Client: The target is integration host factor from Candidatus Desantisbacteria, possibly just one domain: MTSKALINAIGKAANLKPKEAKMILDRMIGAIREGLKKGETIELRGLGTFEVRQRKSKPAQIMKTKTTIRIPARKVPYFKPGKILKRIVNK

The starting design is a 67-residue minibinder: SEEEEQEEEVEKAEEALTKALKIKEKGEDSGTREKAKKVLKSLLKKALETGNPMAIAAAAFGLIILA

The predicted pose of the binder on its target:
Amino acid sequence: MTSKALINAIGKAANLKPKEAKMILDRMIGAIREGLKKGETIELRGLGTFEVRQRKSKPAQIMKTKTTIRIPARKVPYFKPGKILKRIVNK
Amino acid sequence: SEEEEQEEEVEKAEEALTKALKIKEKGEDSGTREKAKKVLKSLLKKALETGNPMAIAAAAFGLIILA
């Protein structure tokens, strides 16, 4: 599903022009993006939670050369799906 | 207060999103689906007027789920 398909879904469901539906999609994405940039947790009850998780530094081996490197500690965006969404996917 | 009103608006939108997800999960009839869409449309319209980003997101996701 592309962003164009999401715009069409919003517009059809809410009886909105494509420009208005795109504005809504942009606001949704923007709110999530800015919240994660600030390190905030964005909970949408029923759907799931967007959050930033810290990954620890760890050693890794490059298979081809047997060389060990250290993967640095990093922040990663994460979506924790809610229970209902997990059930829908396995329906 | 204004803060409490926005929190209530978010709760209502999240409740409607949860109902939309349950409808999607259970495969409810078209009458139930259309009632849920009407509620979500009303909540989205209000959220756009108040400028409440979390309410906008929850209501819009609900409409996408039921689209």
């Amino acid at each position: 599903m592309t962003s164009k398909a999401l715009i069409n879904a919003i517009g059809k469901a809410a009886n909105l022009k494509p420009k208005e539906a795109k504005m809504i999609l942009d606001r949704m994405i923007g709110a999530i993006r800015e919240g994660l940039k600030k390190g905030e947790t964005i909970e949408l009850r029923g759907l799931g939670t967007f959050e930033v998780r810290q990954r620890k530094s760890k050693p890794a081996q490059i298979m081809k050369t047997k060389t060990t490197i250290r993967i640095p500690a990093r922040k990663v965006p994460y979506f924790k799906p809610g229970k209902i969404l997990k059930r829908i996917v396995n329906k | 207060s204004e803060e409490e009103e926005q929190e209530e608006e978010v709760e209502k939108a999240e409740e409607a999103l949860t109902k939309a997800l349950k409808i999607k999960e259970k495969g409810e009839d078209s009458g139930t689906r259309e009632k849920a869409k009407k509620v979500l449309k009303s909540l989205l319209k209000k959220a756009l007027e108040t400028g409440n980003p979390m309410a906008i997101a929850a209501a819009a996701f609900g409409l996408i789920i039921l689209a």

How does it sit?

Consultant: Every structure and outcome here is a computed prediction, untested by experiment. The binder's first helix runs along target Arg45, Gly46, Leu47, Ile84, Arg87 and Ile88. Its second meets target Ala14 and Ile24, and its third covers a hydrophobic patch including target Met28, Ile32 and Leu44.

Client: The first step combines L21F and F61Y. Binder Leu21 rests on target Gly46, Leu47, Ile84 and Ile88, and binder Phe61 on target Met28, Ile32, Leu44 and Leu47. Keep it or drop it?

Consultant: Drop it; predicted binding suffers badly, and no reliable pose emerges. Either substitution could be responsible.

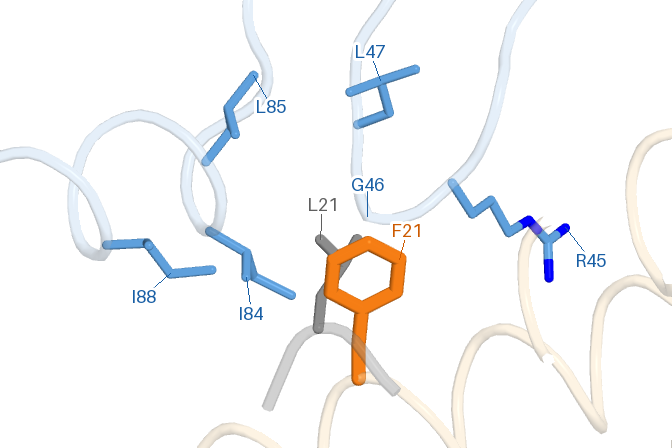
L21F near target Gly46, Leu47, Ile84 and Ile88, with the old side chain gray, the new one orange and target residues blue. Here and below, any dashes link polar atoms that lie close in one sampled model; the text follows the consensus of the predictions, so the two can differ.

Client: Is L21F alone, in that same hydrophobic site, bad news?

Consultant: Yes, very bad news for predicted binding. The binder has no dependable placement, perhaps because a rigid ring cannot fit where branched leucine does.

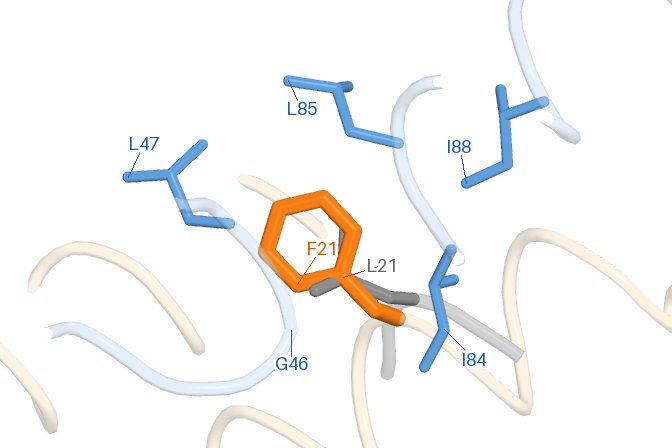
L21F beside target Leu47, Ile84 and Ile88.

Client: With F61Y alone, on the patch around target Met28, is binding tighter or looser?

Consultant: Much looser, as modelled, with the pose uncertain. Tyrosine adds only a hydroxyl, which may be costly to bury among nonpolar side chains.

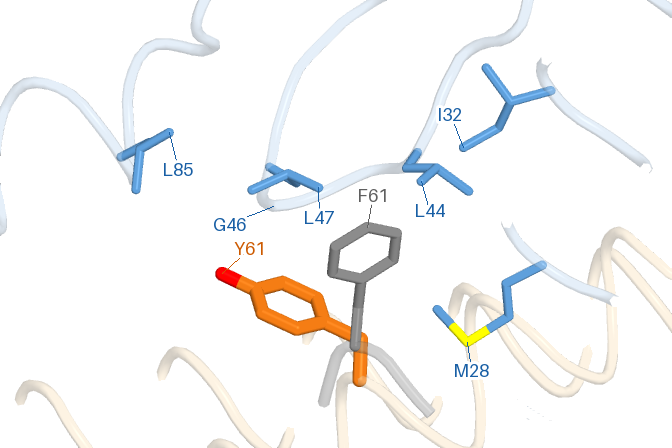
F61Y among target Met28, Ile32, Leu44 and Leu47.

Client: Could L21F with A60Y weaken the interaction? Binder Ala60, in the third helix, touches target Met28.

Consultant: Yes, it likely weakens it greatly, leaving no trustworthy pose. L21F does that by itself, so we learn little about the tyrosine.

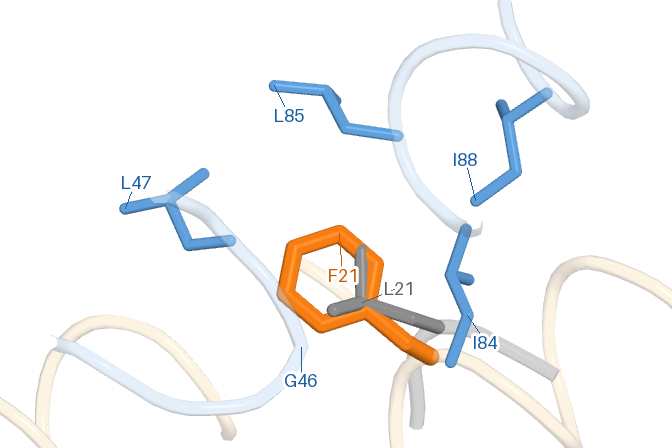
L21F near target Gly46, Leu47 and Ile84.

Client: Binder Met54, also in the third helix, lies against target Ile42 and Leu44. Does M54W cost us anything?

Consultant: Yes, much of the predicted binding, along with any clear pose. Flexible methionine can presumably adapt to this strand surface in a way bulky tryptophan cannot.

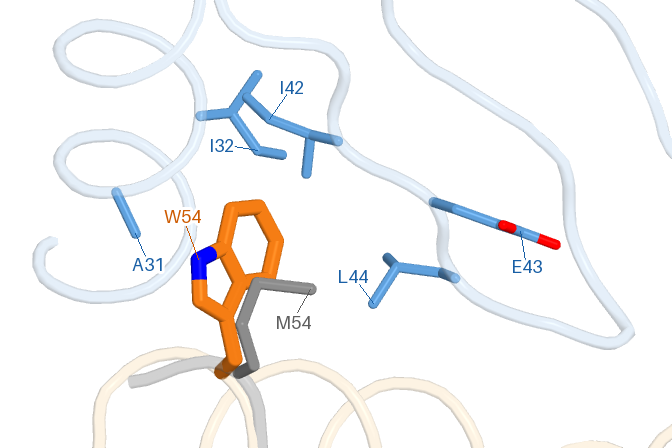
M54W near target Ile42 and Leu44.

Client: How would A60I, at the alanine touching target Met28, change engagement?

Consultant: It weakens modelled engagement, and the placement becomes doubtful. There may be too little room for a branched side chain.

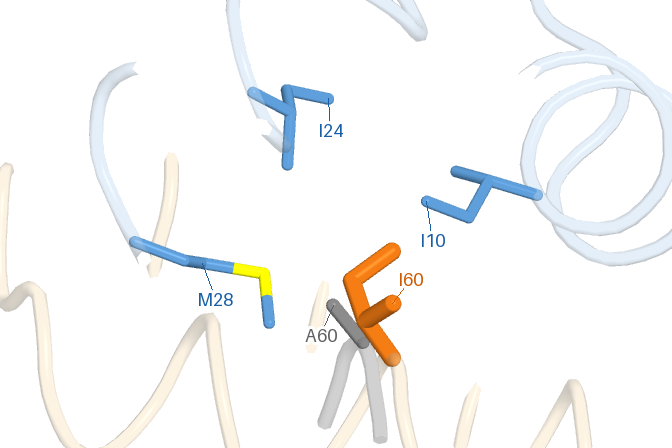
A60I near target Ile10, Ile24 and Met28.

Client: Binder Lys22, in the first helix, leans on target Ile84. Would you keep K22V?

Consultant: Either way; predicted binding hardly shifts, so the working design stays as it is. Valine only grazes target Ile84, suggesting this contact contributes little.

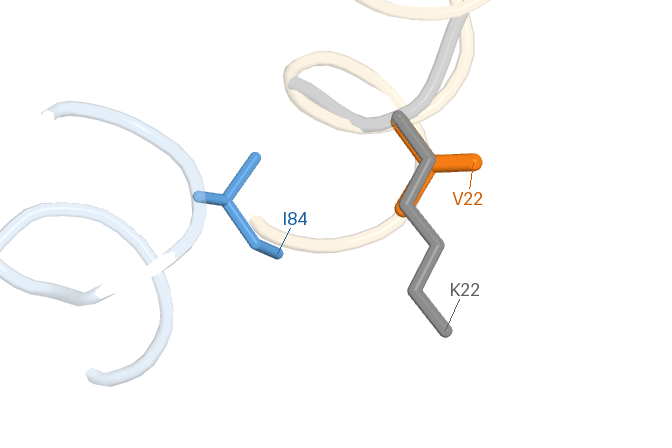
K22V beside target Ile84.

Client: Is L21Q with K41E bad news? Binder Leu21 sits by target Leu47 and Ile84, and binder Lys41, in the second helix, touches target Ala14.

Consultant: Yes, predicted binding falls sharply, with no credible pose. A polar amide in leucine's hydrophobic site is a plausible cause, but the charge reversal could matter too.

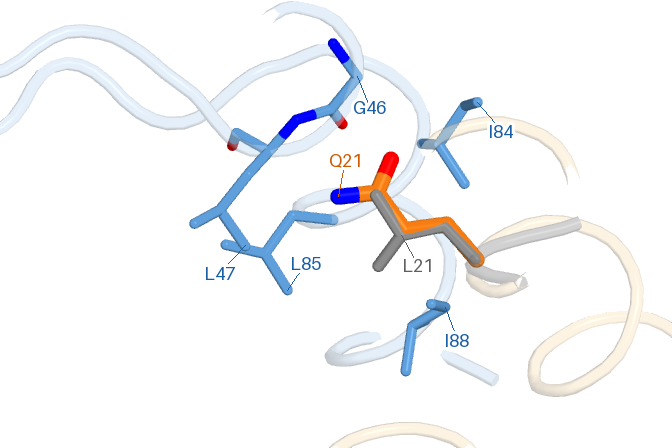
L21Q, laid onto the earlier design's pose, near target Leu47, Ile84 and Ile88.

Client: Binder Lys24 touches target Ile88, and binder Leu44 touches target Ile24. Do K24T and L44W together bind more tightly or more loosely?

Consultant: Far more loosely in the prediction, which yields no settled pose. Threonine may be too short or tryptophan too large; the pair doesn't tell us which.

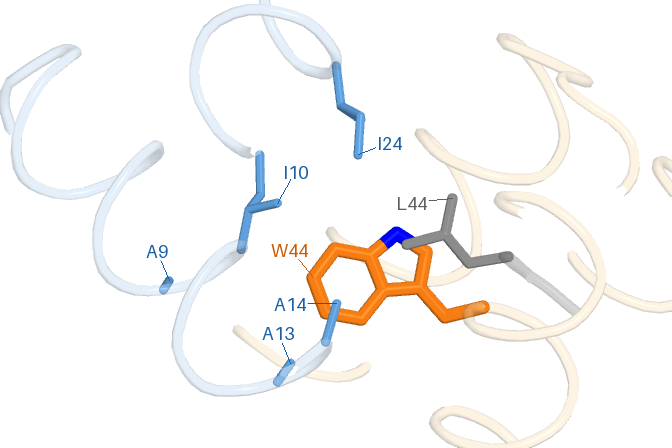
L44W near target Ala13, Ala14 and Ile24.

Client: Could A60S, again facing target Met28, weaken the interaction?

Consultant: Yes, it likely does, and the pose is unreliable. Serine is only slightly larger than alanine, so its hydroxyl may be unwelcome in this snug, nonpolar spot.

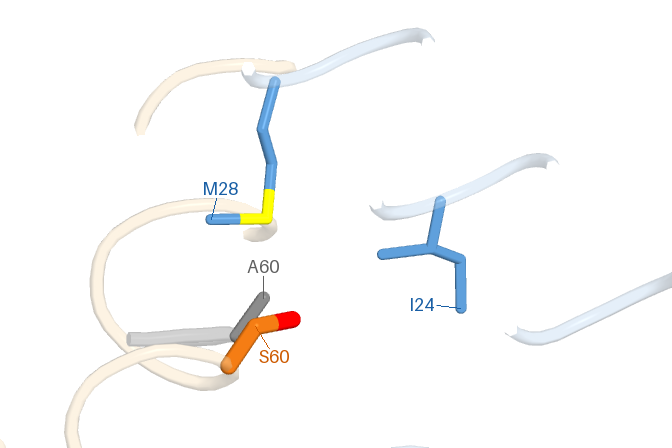
A60S beside target Ile24 and Met28.

Client: Binder Glu25 forms a salt bridge with target Arg87, touches target Ile88, and hydrogen-bonds through its backbone to target Lys91. Binder Phe61 covers the Met28 patch on the target. Do E25L and F61L cost anything?

Consultant: Yes, predicted binding drops, and the placement is unclear. Leucine cannot form the salt bridge and offers less surface than phenylalanine; either loss might explain it.

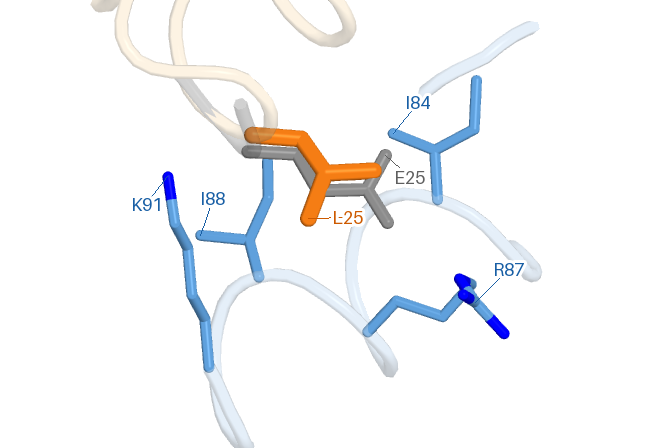
E25L near target Ile84, Arg87, Ile88 and Lys91.

Client: Binder Val10, in the first helix, has no lasting contact with the target. How would V10F change engagement?

Consultant: It strengthens predicted engagement and enters the working design. The ring reaches target Leu44, probably extending the hydrophobic interface. Binder Leu17, Ile56 and Ala57 also gain target Leu44, Arg27 and Met28 respectively, while binder Leu21 leaves target Ile88 and binder Met54 leaves target Leu44.

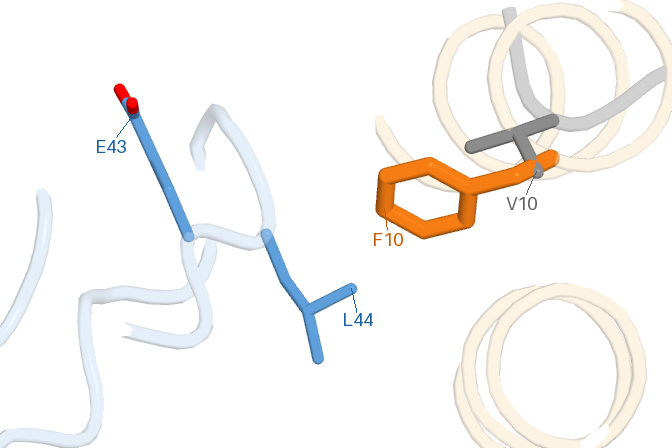
V10F beside target Glu43 and Leu44.

Client: Would you keep E25R with A57M? Binder Glu25 pairs with target Arg87, and binder Ala57 now touches target Met28.

Consultant: Drop it; modelled binding suffers severely, with no convincing pose. Arginine facing arginine would replace attraction with repulsion, though the methionine's share is unknown.

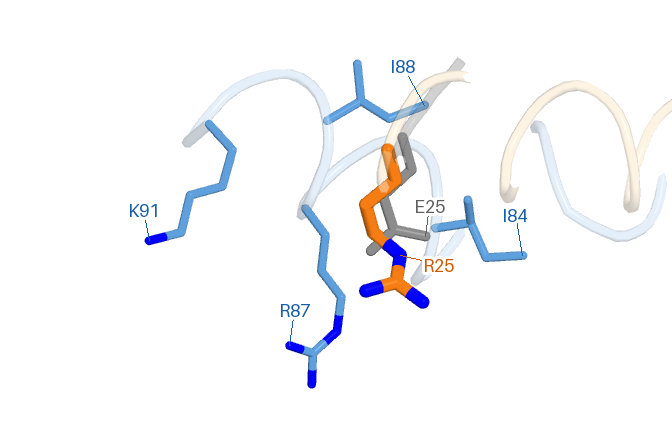
E25R near target Arg87, Ile88 and Lys91.

Client: Is A57L, at that third-helix alanine against target Met28, bad news?

Consultant: No, it's very good news for predicted binding, and it joins the working design. Leucine contacts target Met28, Ile32 and Leu44, apparently filling a hydrophobic hollow that alanine leaves open. Binder Phe61 gives up target Ile32.

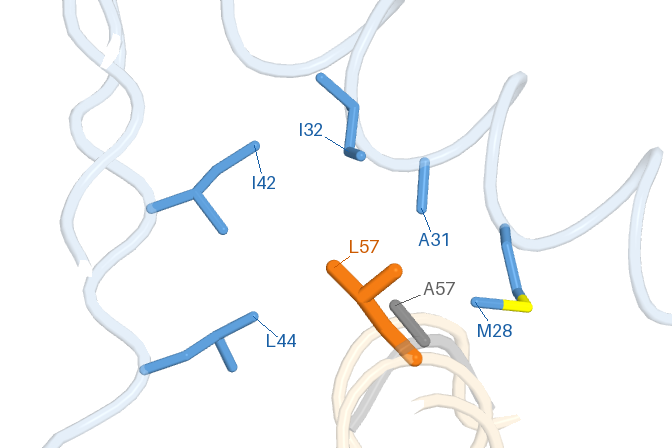
A57L among target Met28, Ile32 and Leu44.

Client: Binder Met54 touches target Ile42, and binder Leu57 occupies that hollow. With M54S and L57A, is binding tighter or looser?

Consultant: Much looser, by prediction. Serine holds no lasting contact and alanine keeps only target Met28, although binder Phe61 regains target Ile32. Undoing A57L probably explains much of this, and serine may add to it.

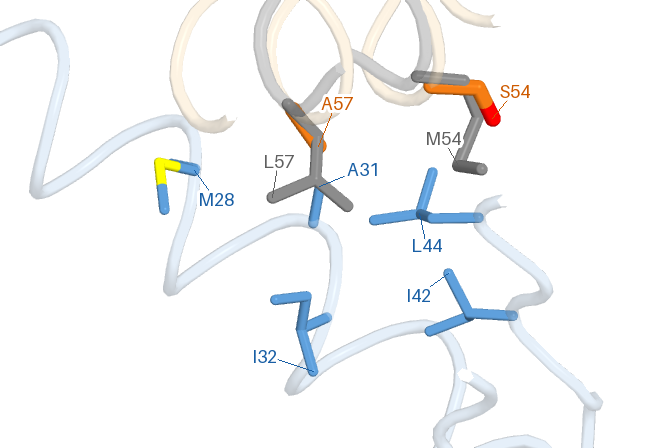
L57A and M54S near target Met28, Ile32, Ile42 and Leu44.

Client: Binder Glu14 lies against target Arg45 and hydrogen-bonds to its backbone, while binder Phe61 touches target Met28, Leu44 and Leu47. Could E14Y with F61M weaken the interaction?

Consultant: Yes, it likely weakens it a great deal, and the pose is in doubt. Tyrosine might disrupt the backbone hydrogen bond, but this pair alone cannot assign the cause.

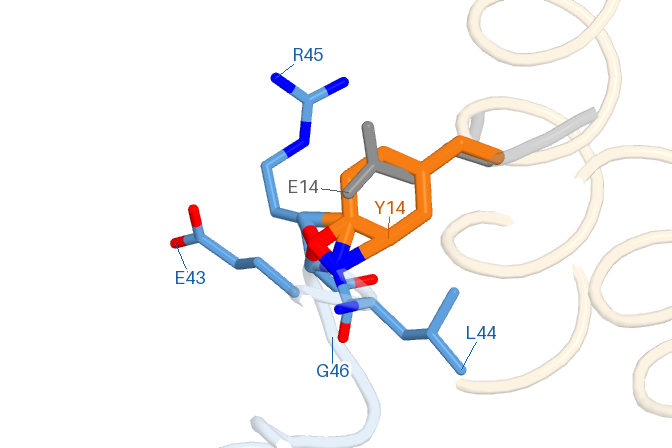
E14Y near target Glu43, Leu44 and Arg45.

Client: Binder Ile56, in the third helix, rests on target Arg27. Does I56E cost us anything?

Consultant: Yes, predicted binding declines. Glutamate keeps the contact and adds a salt bridge to target Arg27, and binder Phe61 regains target Ile32, so the contacts don't explain the loss. Perhaps the charge pair fails to repay the cost of shedding water.

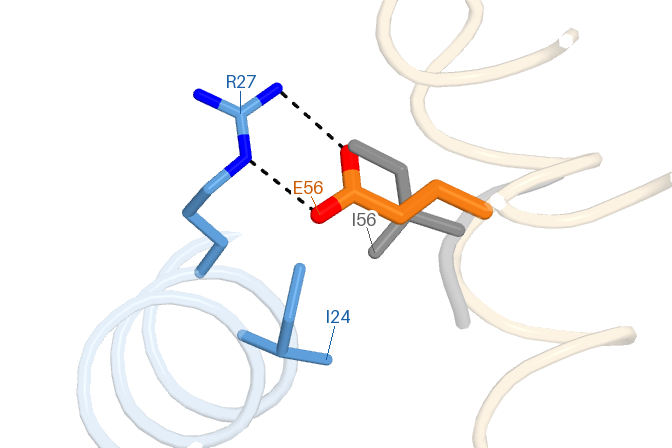
I56E beside target Ile24 and Arg27.

Client: How would E14N with F61M change engagement? Again, binder Glu14 holds the backbone of target Arg45, and binder Phe61 touches target Met28, Leu44 and Leu47.

Consultant: It strengthens modelled engagement, and both enter the working design. Asparagine hydrogen-bonds to the backbone of target Glu43 as well as Arg45, and methionine keeps target Met28 and Leu47. Binder Met54 and Leu57 gain target Ala31, while binder Phe10 loses target Leu44 and binder Leu17 loses target Leu47.

The E14Y pair also carries F61M, so asparagine is favored over tyrosine here, plausibly because a small amide suits exposed backbone. Whether the methionine itself helps is unresolved.

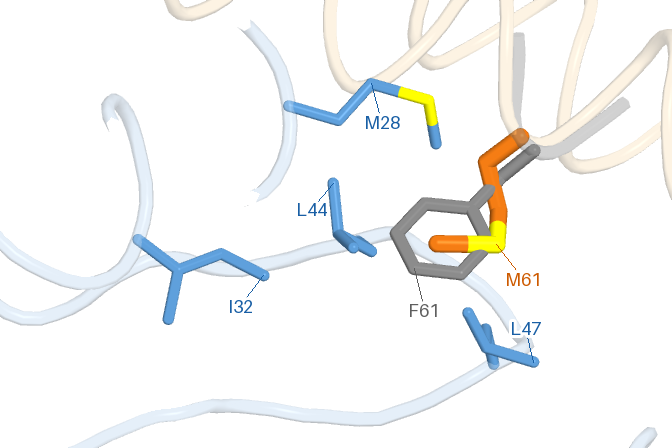
F61M among target Met28, Ile32, Leu44 and Leu47.

Client: Binder Lys41 touches target Ala14 and now hydrogen-bonds to the backbone of target Ala13. Binder Ala60 touches target Met28. Keep or drop K41T with A60G?

Consultant: Keep it; predicted binding improves, and both join the working design. Threonine retains target Ala14 without the hydrogen bond, glycine just brushes target Met28, and binder Leu44 regains target Ile24. Smaller residues may let the helices settle closer, but neither can be credited separately.

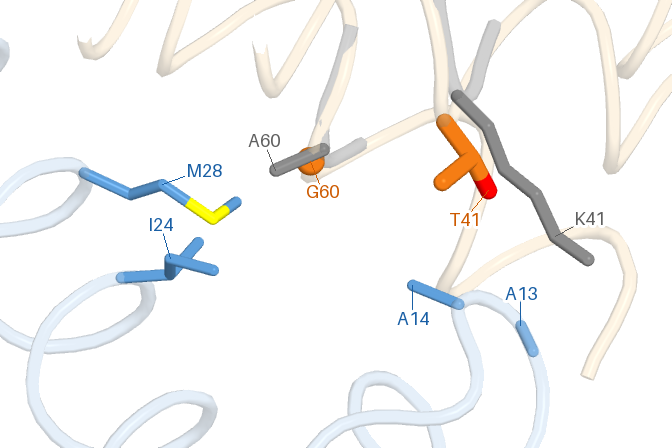
K41T and A60G near target Ala13, Ala14, Ile24 and Met28.

Client: Which design is best overall?

Consultant: That one, carrying V10F, E14N, K41T, A57L, A60G and F61M. It is predicted to bind far better than the start, with a confidently modelled interface: SEEEEQEEEFEKANEALTKALKIKEKGEDSGTREKAKKVLTSLLKKALETGNPMAILAAGMGLIILA

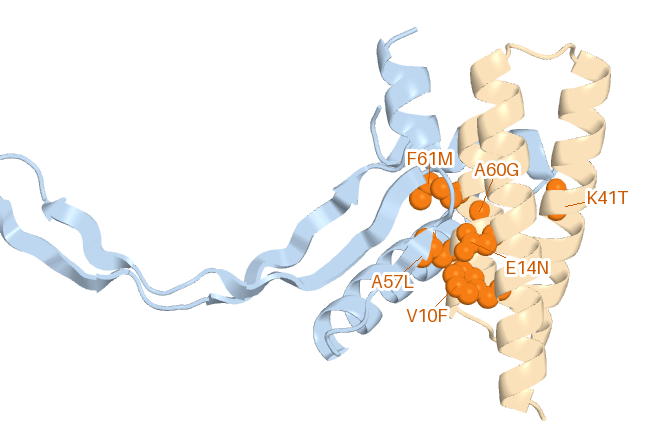
The final complex, with the target pale blue, the binder pale orange and the side chains that differ from the start as orange spheres.

Client: What does this target want from a binder?

Consultant: The predictions favor well-fitted hydrophobic side chains. The clearest gain is binder Leu57 against target Met28, Ala31, Ile32 and Leu44, flanked by binder Met54 and Met61. Binder Leu21 suits the site formed by target Gly46, Leu47 and Ile84, and binder Ile56 suits target Arg27. Binder Phe10 helps when introduced, though its contact doesn't persist.

Among the polar contacts, they favor binder Asn14 along the backbone of target Glu43 and Arg45, and they retain binder Glu25 opposite target Arg87, although neither is examined alone. Binder position 60 seems to need glycine or alanine, while position 22 accepts lysine or valine.

On the binder, they argue against phenylalanine at 21, tryptophan at 54, tyrosine at 14 or 61, isoleucine or serine at 60, and glutamate at 56, even with its salt bridge.